# A minibinder against the E9imm peptide

The binder covered a largely helical surface of the E9imm peptide from Actinomycetes, where acidic side chains lie near a tyrosine and a loop bearing tryptophan and proline. All structures and binding effects described here were computed, not measured.

Target sequence: MGDHEALGRDELVGIVRQLQEAKGTEQEQDRLLEVLLANVPDPNVSDLIYWPVSTLTPEEIVDRALAYRPFTL

Starting binder: SMRLKRLAAQLRNEVLRDSPGLAADVEEMHRRLREGRSAAERRRALAEFARAVREKELSPELRRRYLEGIEEIAEAIQ

Computed backbone of the complex, before any changes:
């Protein structure tokens, strides 16, 4: 059996789109952000959504968040 | 804070969607909120955008909504 809890790229794109559109209550948006944070390696993905230097599509945000590489010490 | 970032993104996205004539103004406000180093600098960015909203020919409903959004962002600056 594969990992049943992993979200695919299309699911993450949908979550990011909903967060960009500010759909739902603040509580619902916090829940979506928690799911996103649990499924991408970038701990600062919310800044790509809310504090972007330039306009990003949901696809670009997800691709960058998934491509994030932590530093090696 | 997350609230400041979320409110700023929400207003920016609403203006870009509904009032493209304010696109340059809202993008400048958003940039100054992001790059600002003090509460005073951030409040100036909001005040300048509020002026642009008041001067733009908008429906009363859109003007009210944007000014309310600006006020919410201002309250989140601490």

At the start, R3, K5 and R6 in binder helix 1 formed salt bridges with target E26, D47 and D30, respectively. Both helix 1 and helix 2 lay against target Y50 and W51. Each variant was compared with the parent sequence, the best design up to that point. Residues belong to the binder unless marked as the target's.

## Variant 1

With K5R, Q10L and M29F, the model rated binding far less likely and could not place the binder reliably. K5 had paired with target D47 while resting against target Y50 and W51. Arginine keeps the charge, but its broader tip may have fitted poorly there. Q10 had only grazed target A22 and M29 had no lasting contact, though either substitution could have contributed.

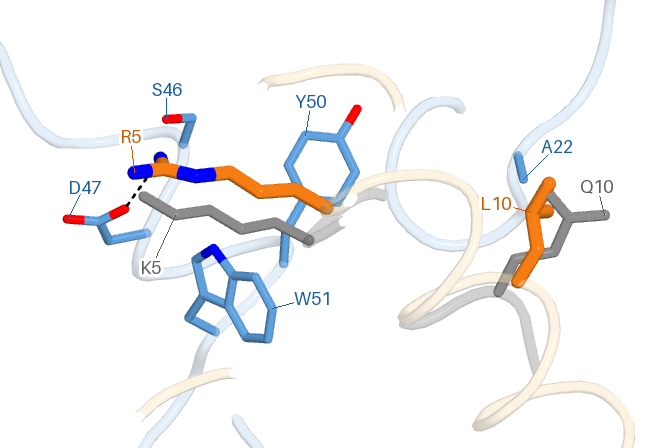
K5R and Q10L near target A22, D47, Y50 and W51, with old side chains gray, new ones orange and target residues blue. In every panel, a dashed line is a polar contact in that particular model; a bond that most other predictions lack is treated as absent in the text.

## Variant 2

K5Q, R6D and A9M made binding far less likely in the model, leaving no dependable pose. These helix 1 substitutions removed the positive partners of target D47 and D30, and aspartate at position 6 probably repelled the acidic surface. Methionine also added bulk where A9 had met target Y50.

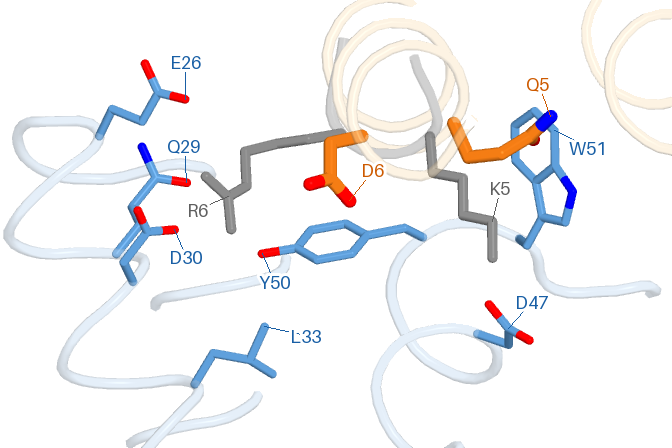
R6D and K5Q, overlaid on the parent's pose, near target D30, D47 and Y50.

## Variant 3

The variant carrying R12Q, N13T and H30V was predicted to be much less likely to bind. R12 had hydrogen-bonded to target T55, N13 to the backbone of target Q20, and H30 to that of target Y50. The new pose was uncertain, but the shorter polar side chains may have fallen out of reach, and valine's cannot form hydrogen bonds.

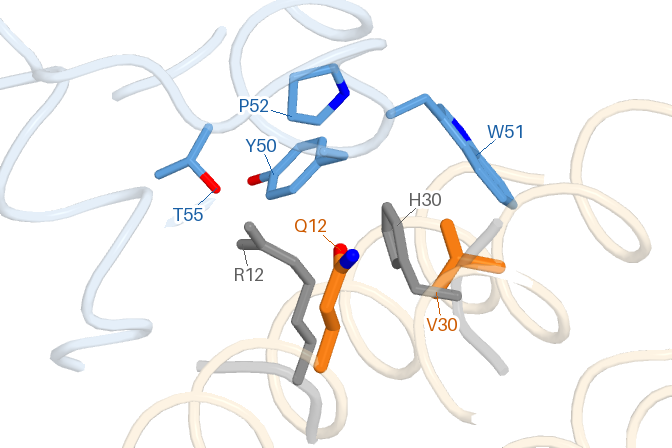
H30V and R12Q beside target Y50, W51, P52 and T55.

## Variant 4

R3F, A8R and R34K sharply lowered the modelled likelihood of binding, and no clear pose emerged. Phenylalanine could not replace R3's salt bridge to target E26, and arginine may have crowded target W51 where A8 had fitted. In helix 2, lysine perhaps failed to reproduce R34's contacts with target W51, V53 and the P52 backbone.

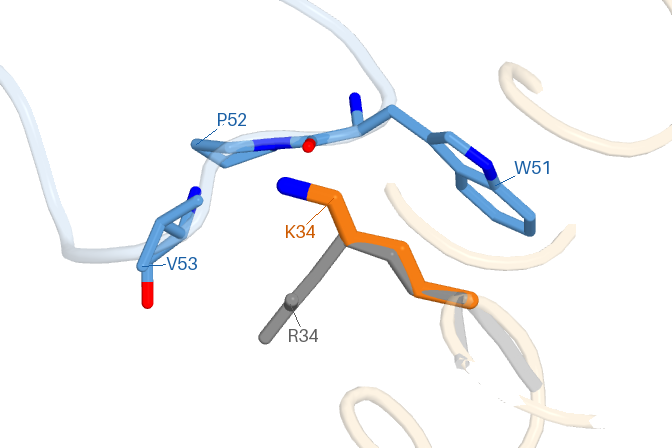
R34K, overlaid on the parent's pose, beside target W51, P52 and V53.

## Variant 5

H30N alone left the design less likely to bind, by the model. From helix 2, histidine had hydrogen-bonded to the backbone of target Y50 and leaned against target W51 and P52. Asparagine remains polar but lacks the ring, so lost packing is a plausible cause, although the predicted pose was too uncertain to confirm it.

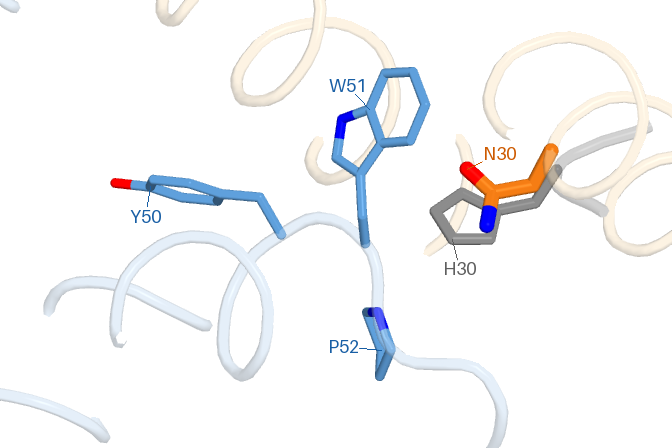
H30N next to target Y50, W51 and P52.

## Variant 6

Combining R6V, Q10L and R34W made predicted binding far less likely, with the binder's placement unresolved. Valine could supply neither R6's salt bridge to target D30 nor its hydrogen bond to target Y50. Leucine put a nonpolar group near target A22, and rigid tryptophan may have suited the target loop less well than flexible R34.

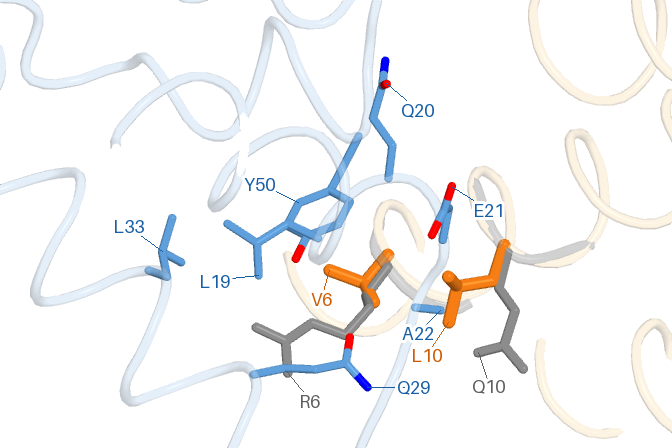
R6V and Q10L, overlaid on the parent's pose, near target A22, Q29 and Y50.

## Variant 7

After K5N, A8M and R42V, the model judged binding much less likely and gave no trustworthy complex. Short, neutral asparagine gave up the salt bridge to target D47, while methionine enlarged the side chain facing target W51. R42, in helix 3, had no regular target contact, so any effect there was probably indirect.

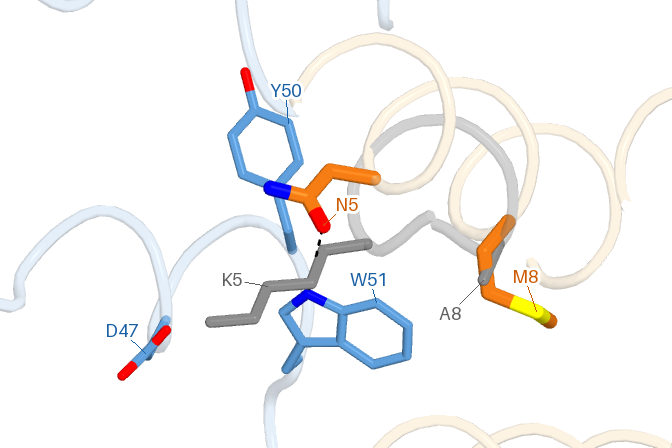
K5N and A8M beside target D47, Y50 and W51.

## Variant 8

A9G, Q10N and H30N made the design more likely to bind, by the model, and it became the parent sequence. Where Q10 had only brushed target A22, N10 settled against it and hydrogen-bonded to target Q29. G9 and N30 kept only light contact with the target's aromatic residues. Elsewhere, K5 gained a hydrogen bond to target S46 and R12 reached target P52, while M2 lost its packing with target Y50, and A8 with target W51.

Since H30N alone had been unfavorable, its companions apparently offset or altered its effect, perhaps by letting helix 1 seat differently.

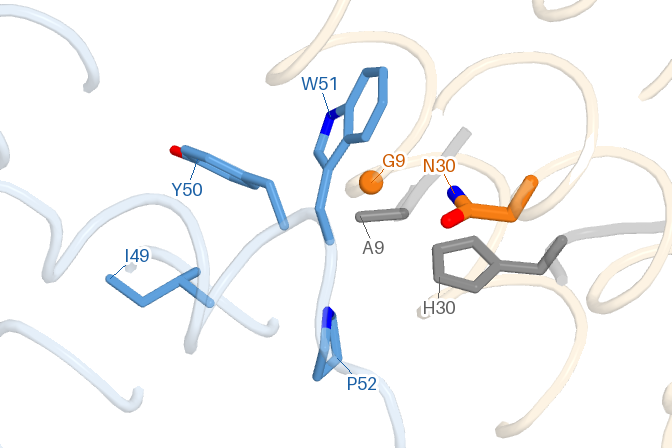
H30N and A9G near target I49, Y50, W51 and P52.

## Variant 9

M2L, K5Q and L16D gave a variant computed to be far less likely to bind, without a reliable pose. K5 had engaged target S46, D47, Y50 and W51, and losing its charge may have undermined that cluster. The replacement of M2 beside target L33, or of L16 near target T55, could also have mattered.

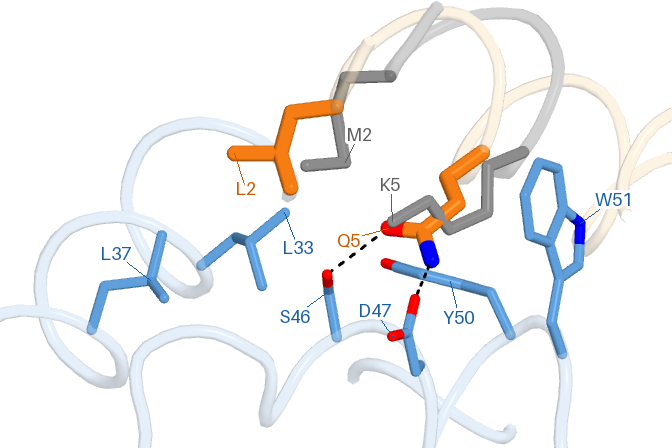
K5Q and M2L near target L33, S46, D47 and Y50.

## Variant 10

With R12L, E27R and L33V, predicted binding became more likely, and all three were carried forward. L12 kept nonpolar contact with target P52 but gave up the hydrogen bond to target T55, which R27 now supplied from helix 2. V33 sat more firmly against target W51 than leucine had. N13 also gained a hydrogen bond to the backbone of target I49, while M2 lost contact with target S46. Dividing R12's roles between a hydrophobic residue and a long polar one may have helped.

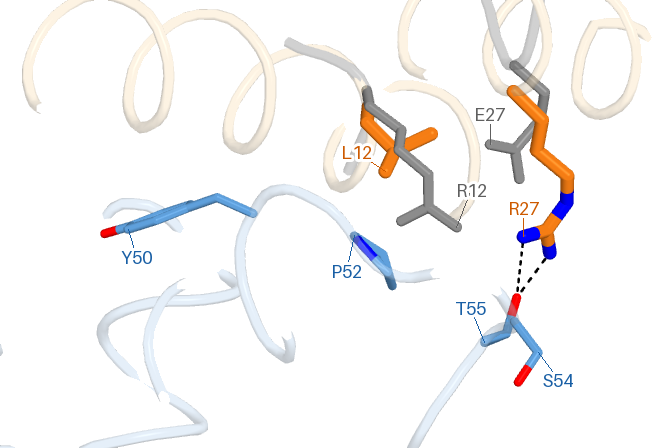
R12L and E27R beside target Y50, P52 and T55.

## Variant 11

I73T raised the modelled likelihood of binding and joined the parent sequence. This helix 4 position had no persistent target contact as either isoleucine or the smaller, more polar threonine, so the contacts do not explain the gain.

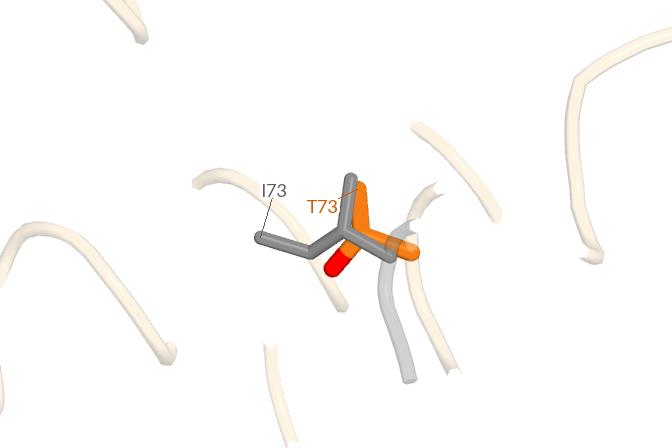
I73T, with no target residue close enough to draw.

## Variant 12

K5H, G9S and R17E left binding far less likely in the prediction, and the pose in doubt. Histidine is shorter than lysine and mostly neutral, so it was probably a poor partner for target D47. Serine added bulk near target Y50, and E17 may have repelled target E21, which R17 had lightly touched.

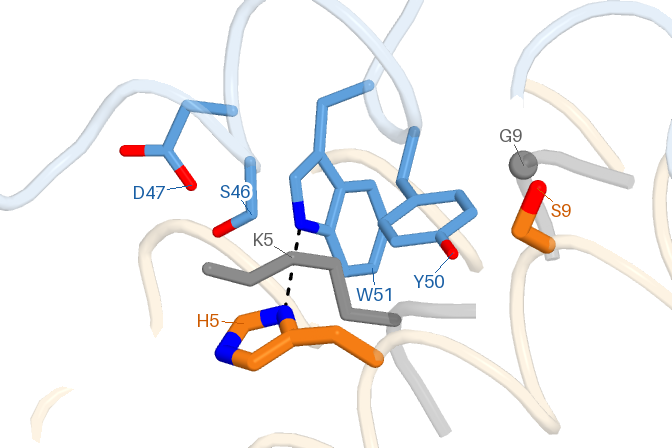
K5H and G9S near target S46, D47, Y50 and W51.

## Variant 13

For L12F, A24R and R27E, the model found binding much less likely. F12 still lay against target P52, and position 24 stayed off the interface. The clearest change was the loss of R27's hydrogen bond to target T55, which phenylalanine could not replace as R12 once had. This suggests that a partner for target T55 mattered, though R27E was not tested alone.

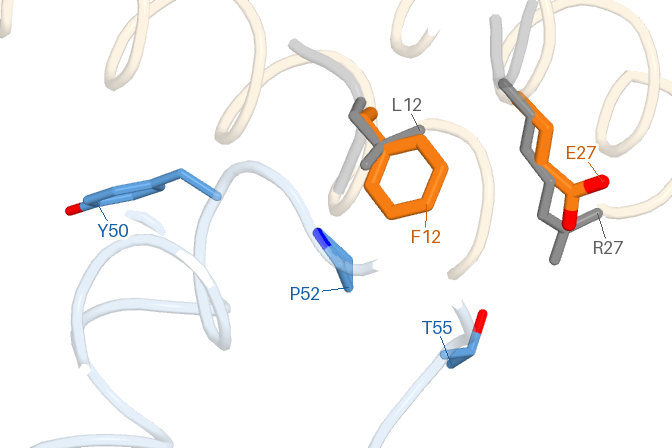
L12F and R27E beside target Y50, P52 and T55.

## Variant 14

M2S, R3K and R6I greatly reduced the computed likelihood of binding, and the binder had no well-defined position. R6 had formed salt bridges with target E26 and D30, which isoleucine cannot do. Serine offered target L33 less nonpolar surface than M2 had, while lysine at least preserved the charge facing target E26.

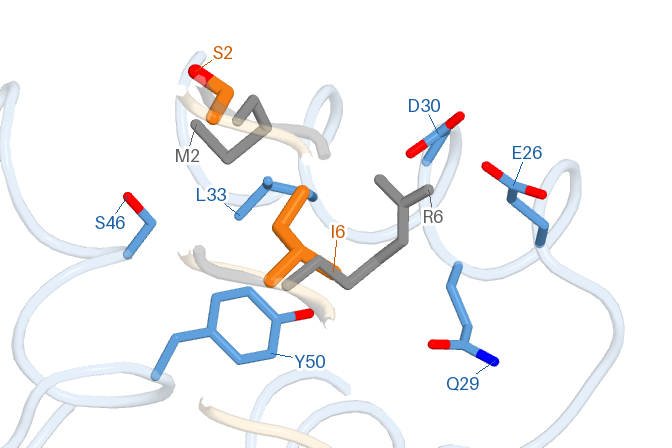
R6I and M2S, overlaid on the parent's pose, near target E26, D30, L33 and Y50.

## Variant 15

The variant with M2L, G9W and N10V was less likely to bind, by the model. W9 reached target Q20, Y50, P52 and T55 and hydrogen-bonded to the target Q20 backbone, while L2 and L4 picked up target Y50 and W51, respectively. However, the pose shifted. Valine lost N10's hydrogen bond to target Q29, R6 parted from target E26, and L12 left target P52. The added packing apparently did not repay those losses.

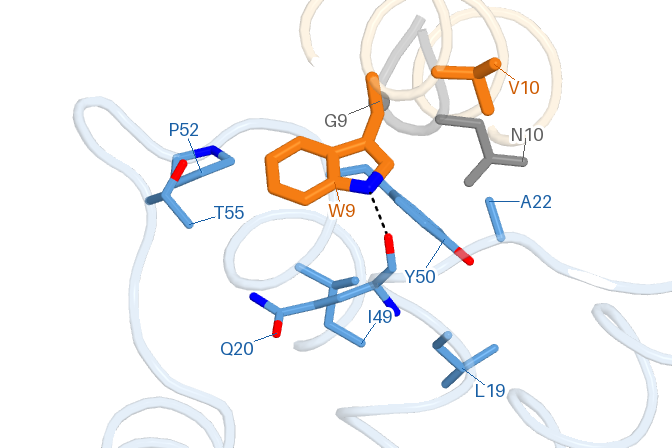
G9W and N10V near target Q20, A22, Y50, P52 and T55.

## Variant 16

D25E left the predicted likelihood of binding essentially unchanged and was not kept. Neither acid made lasting target contact from this helix 2 position, consistent with little effect from a longer side chain of the same charge.

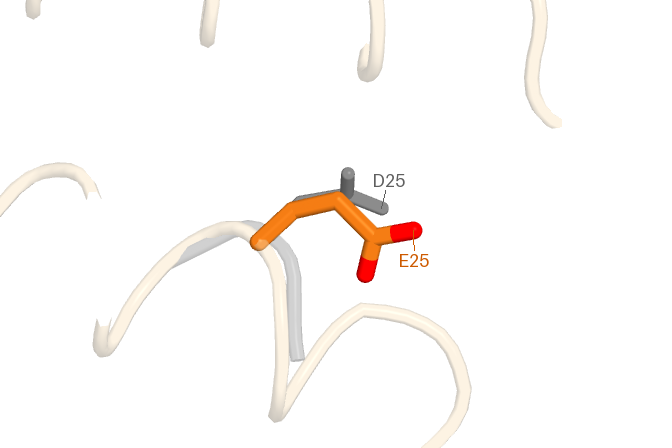
D25E, with no target residue within drawing distance.

## Variant 17

L12A, R17W and N30D made binding far less likely according to the model, which yielded no convincing pose. N30 had by now been hydrogen-bonding to the backbone of target Y50, probably as a donor, a role charged aspartate cannot fill. Alanine shortened the side chain covering target P52, and tryptophan added bulk near target Q20 and E21.

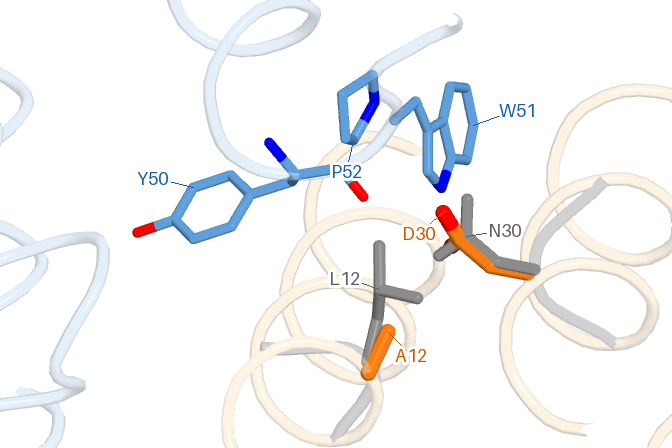
N30D and L12A, overlaid on the parent's pose, beside target Y50, W51 and P52.

## Variant 18

With K5R, G9A and N30H, modelled binding was much less likely and the pose indeterminate. Positions 9 and 30, both near target Y50, regained their larger starting residues, which may no longer have fitted. As in variant 1, arginine preserved the charge facing target D47, hinting that lysine's shape also mattered.

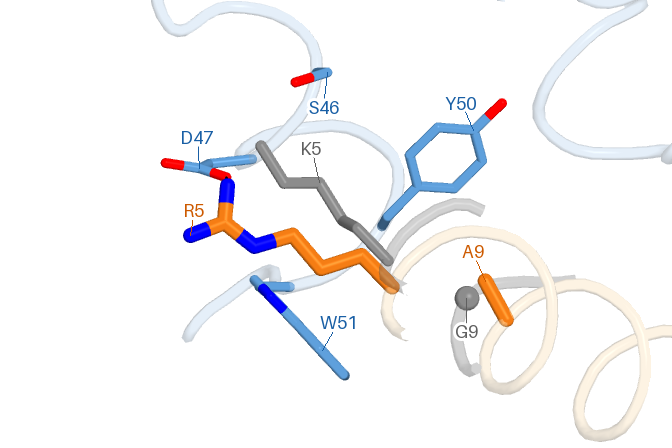
K5R and G9A near target S46, D47, Y50 and W51.

## The final design and what the target wants

Variant 11 was the best overall, predicted to be far more likely to bind than the start, with a confidently modelled interface. It carried A9G, Q10N, R12L, E27R, H30N, L33V and I73T.

Final binder: SMRLKRLAGNLLNEVLRDSPGLAADVREMNRRVREGRSAAERRRALAEFARAVREKELSPELRRRYLEGIEETAEAIQ

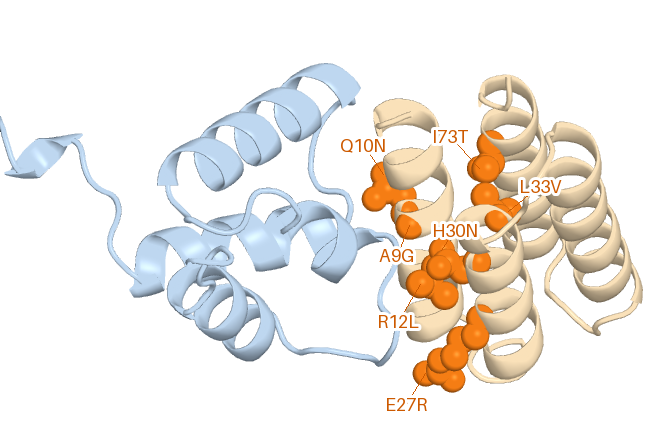
The final complex, with the target pale blue, the binder pale orange and side chains that differ from the start as orange spheres.

The predictions favor positive side chains on helix 1 facing the target's acids: R3 for target E26, R6 for target E26 and D30, and K5 for target D47. K5 also hydrogen-bonds to target S46 and lies against target Y50 and W51. Nonpolar M2 and L12 cover target L33 and P52.

They also favor well-placed hydrogen-bonding side chains: N10 for target Q29, R27 for target T55, and N13, N30 and R34 for the target backbone from I49 to P52. Glycine at position 9 was favored together with N10 and N30.

The predictions argue against replacing K5 or R6, enlarging position 9, or putting acids at positions 6, 27 or 30. Each of these warnings comes from combined substitutions, so the contribution of any one position remains an inference.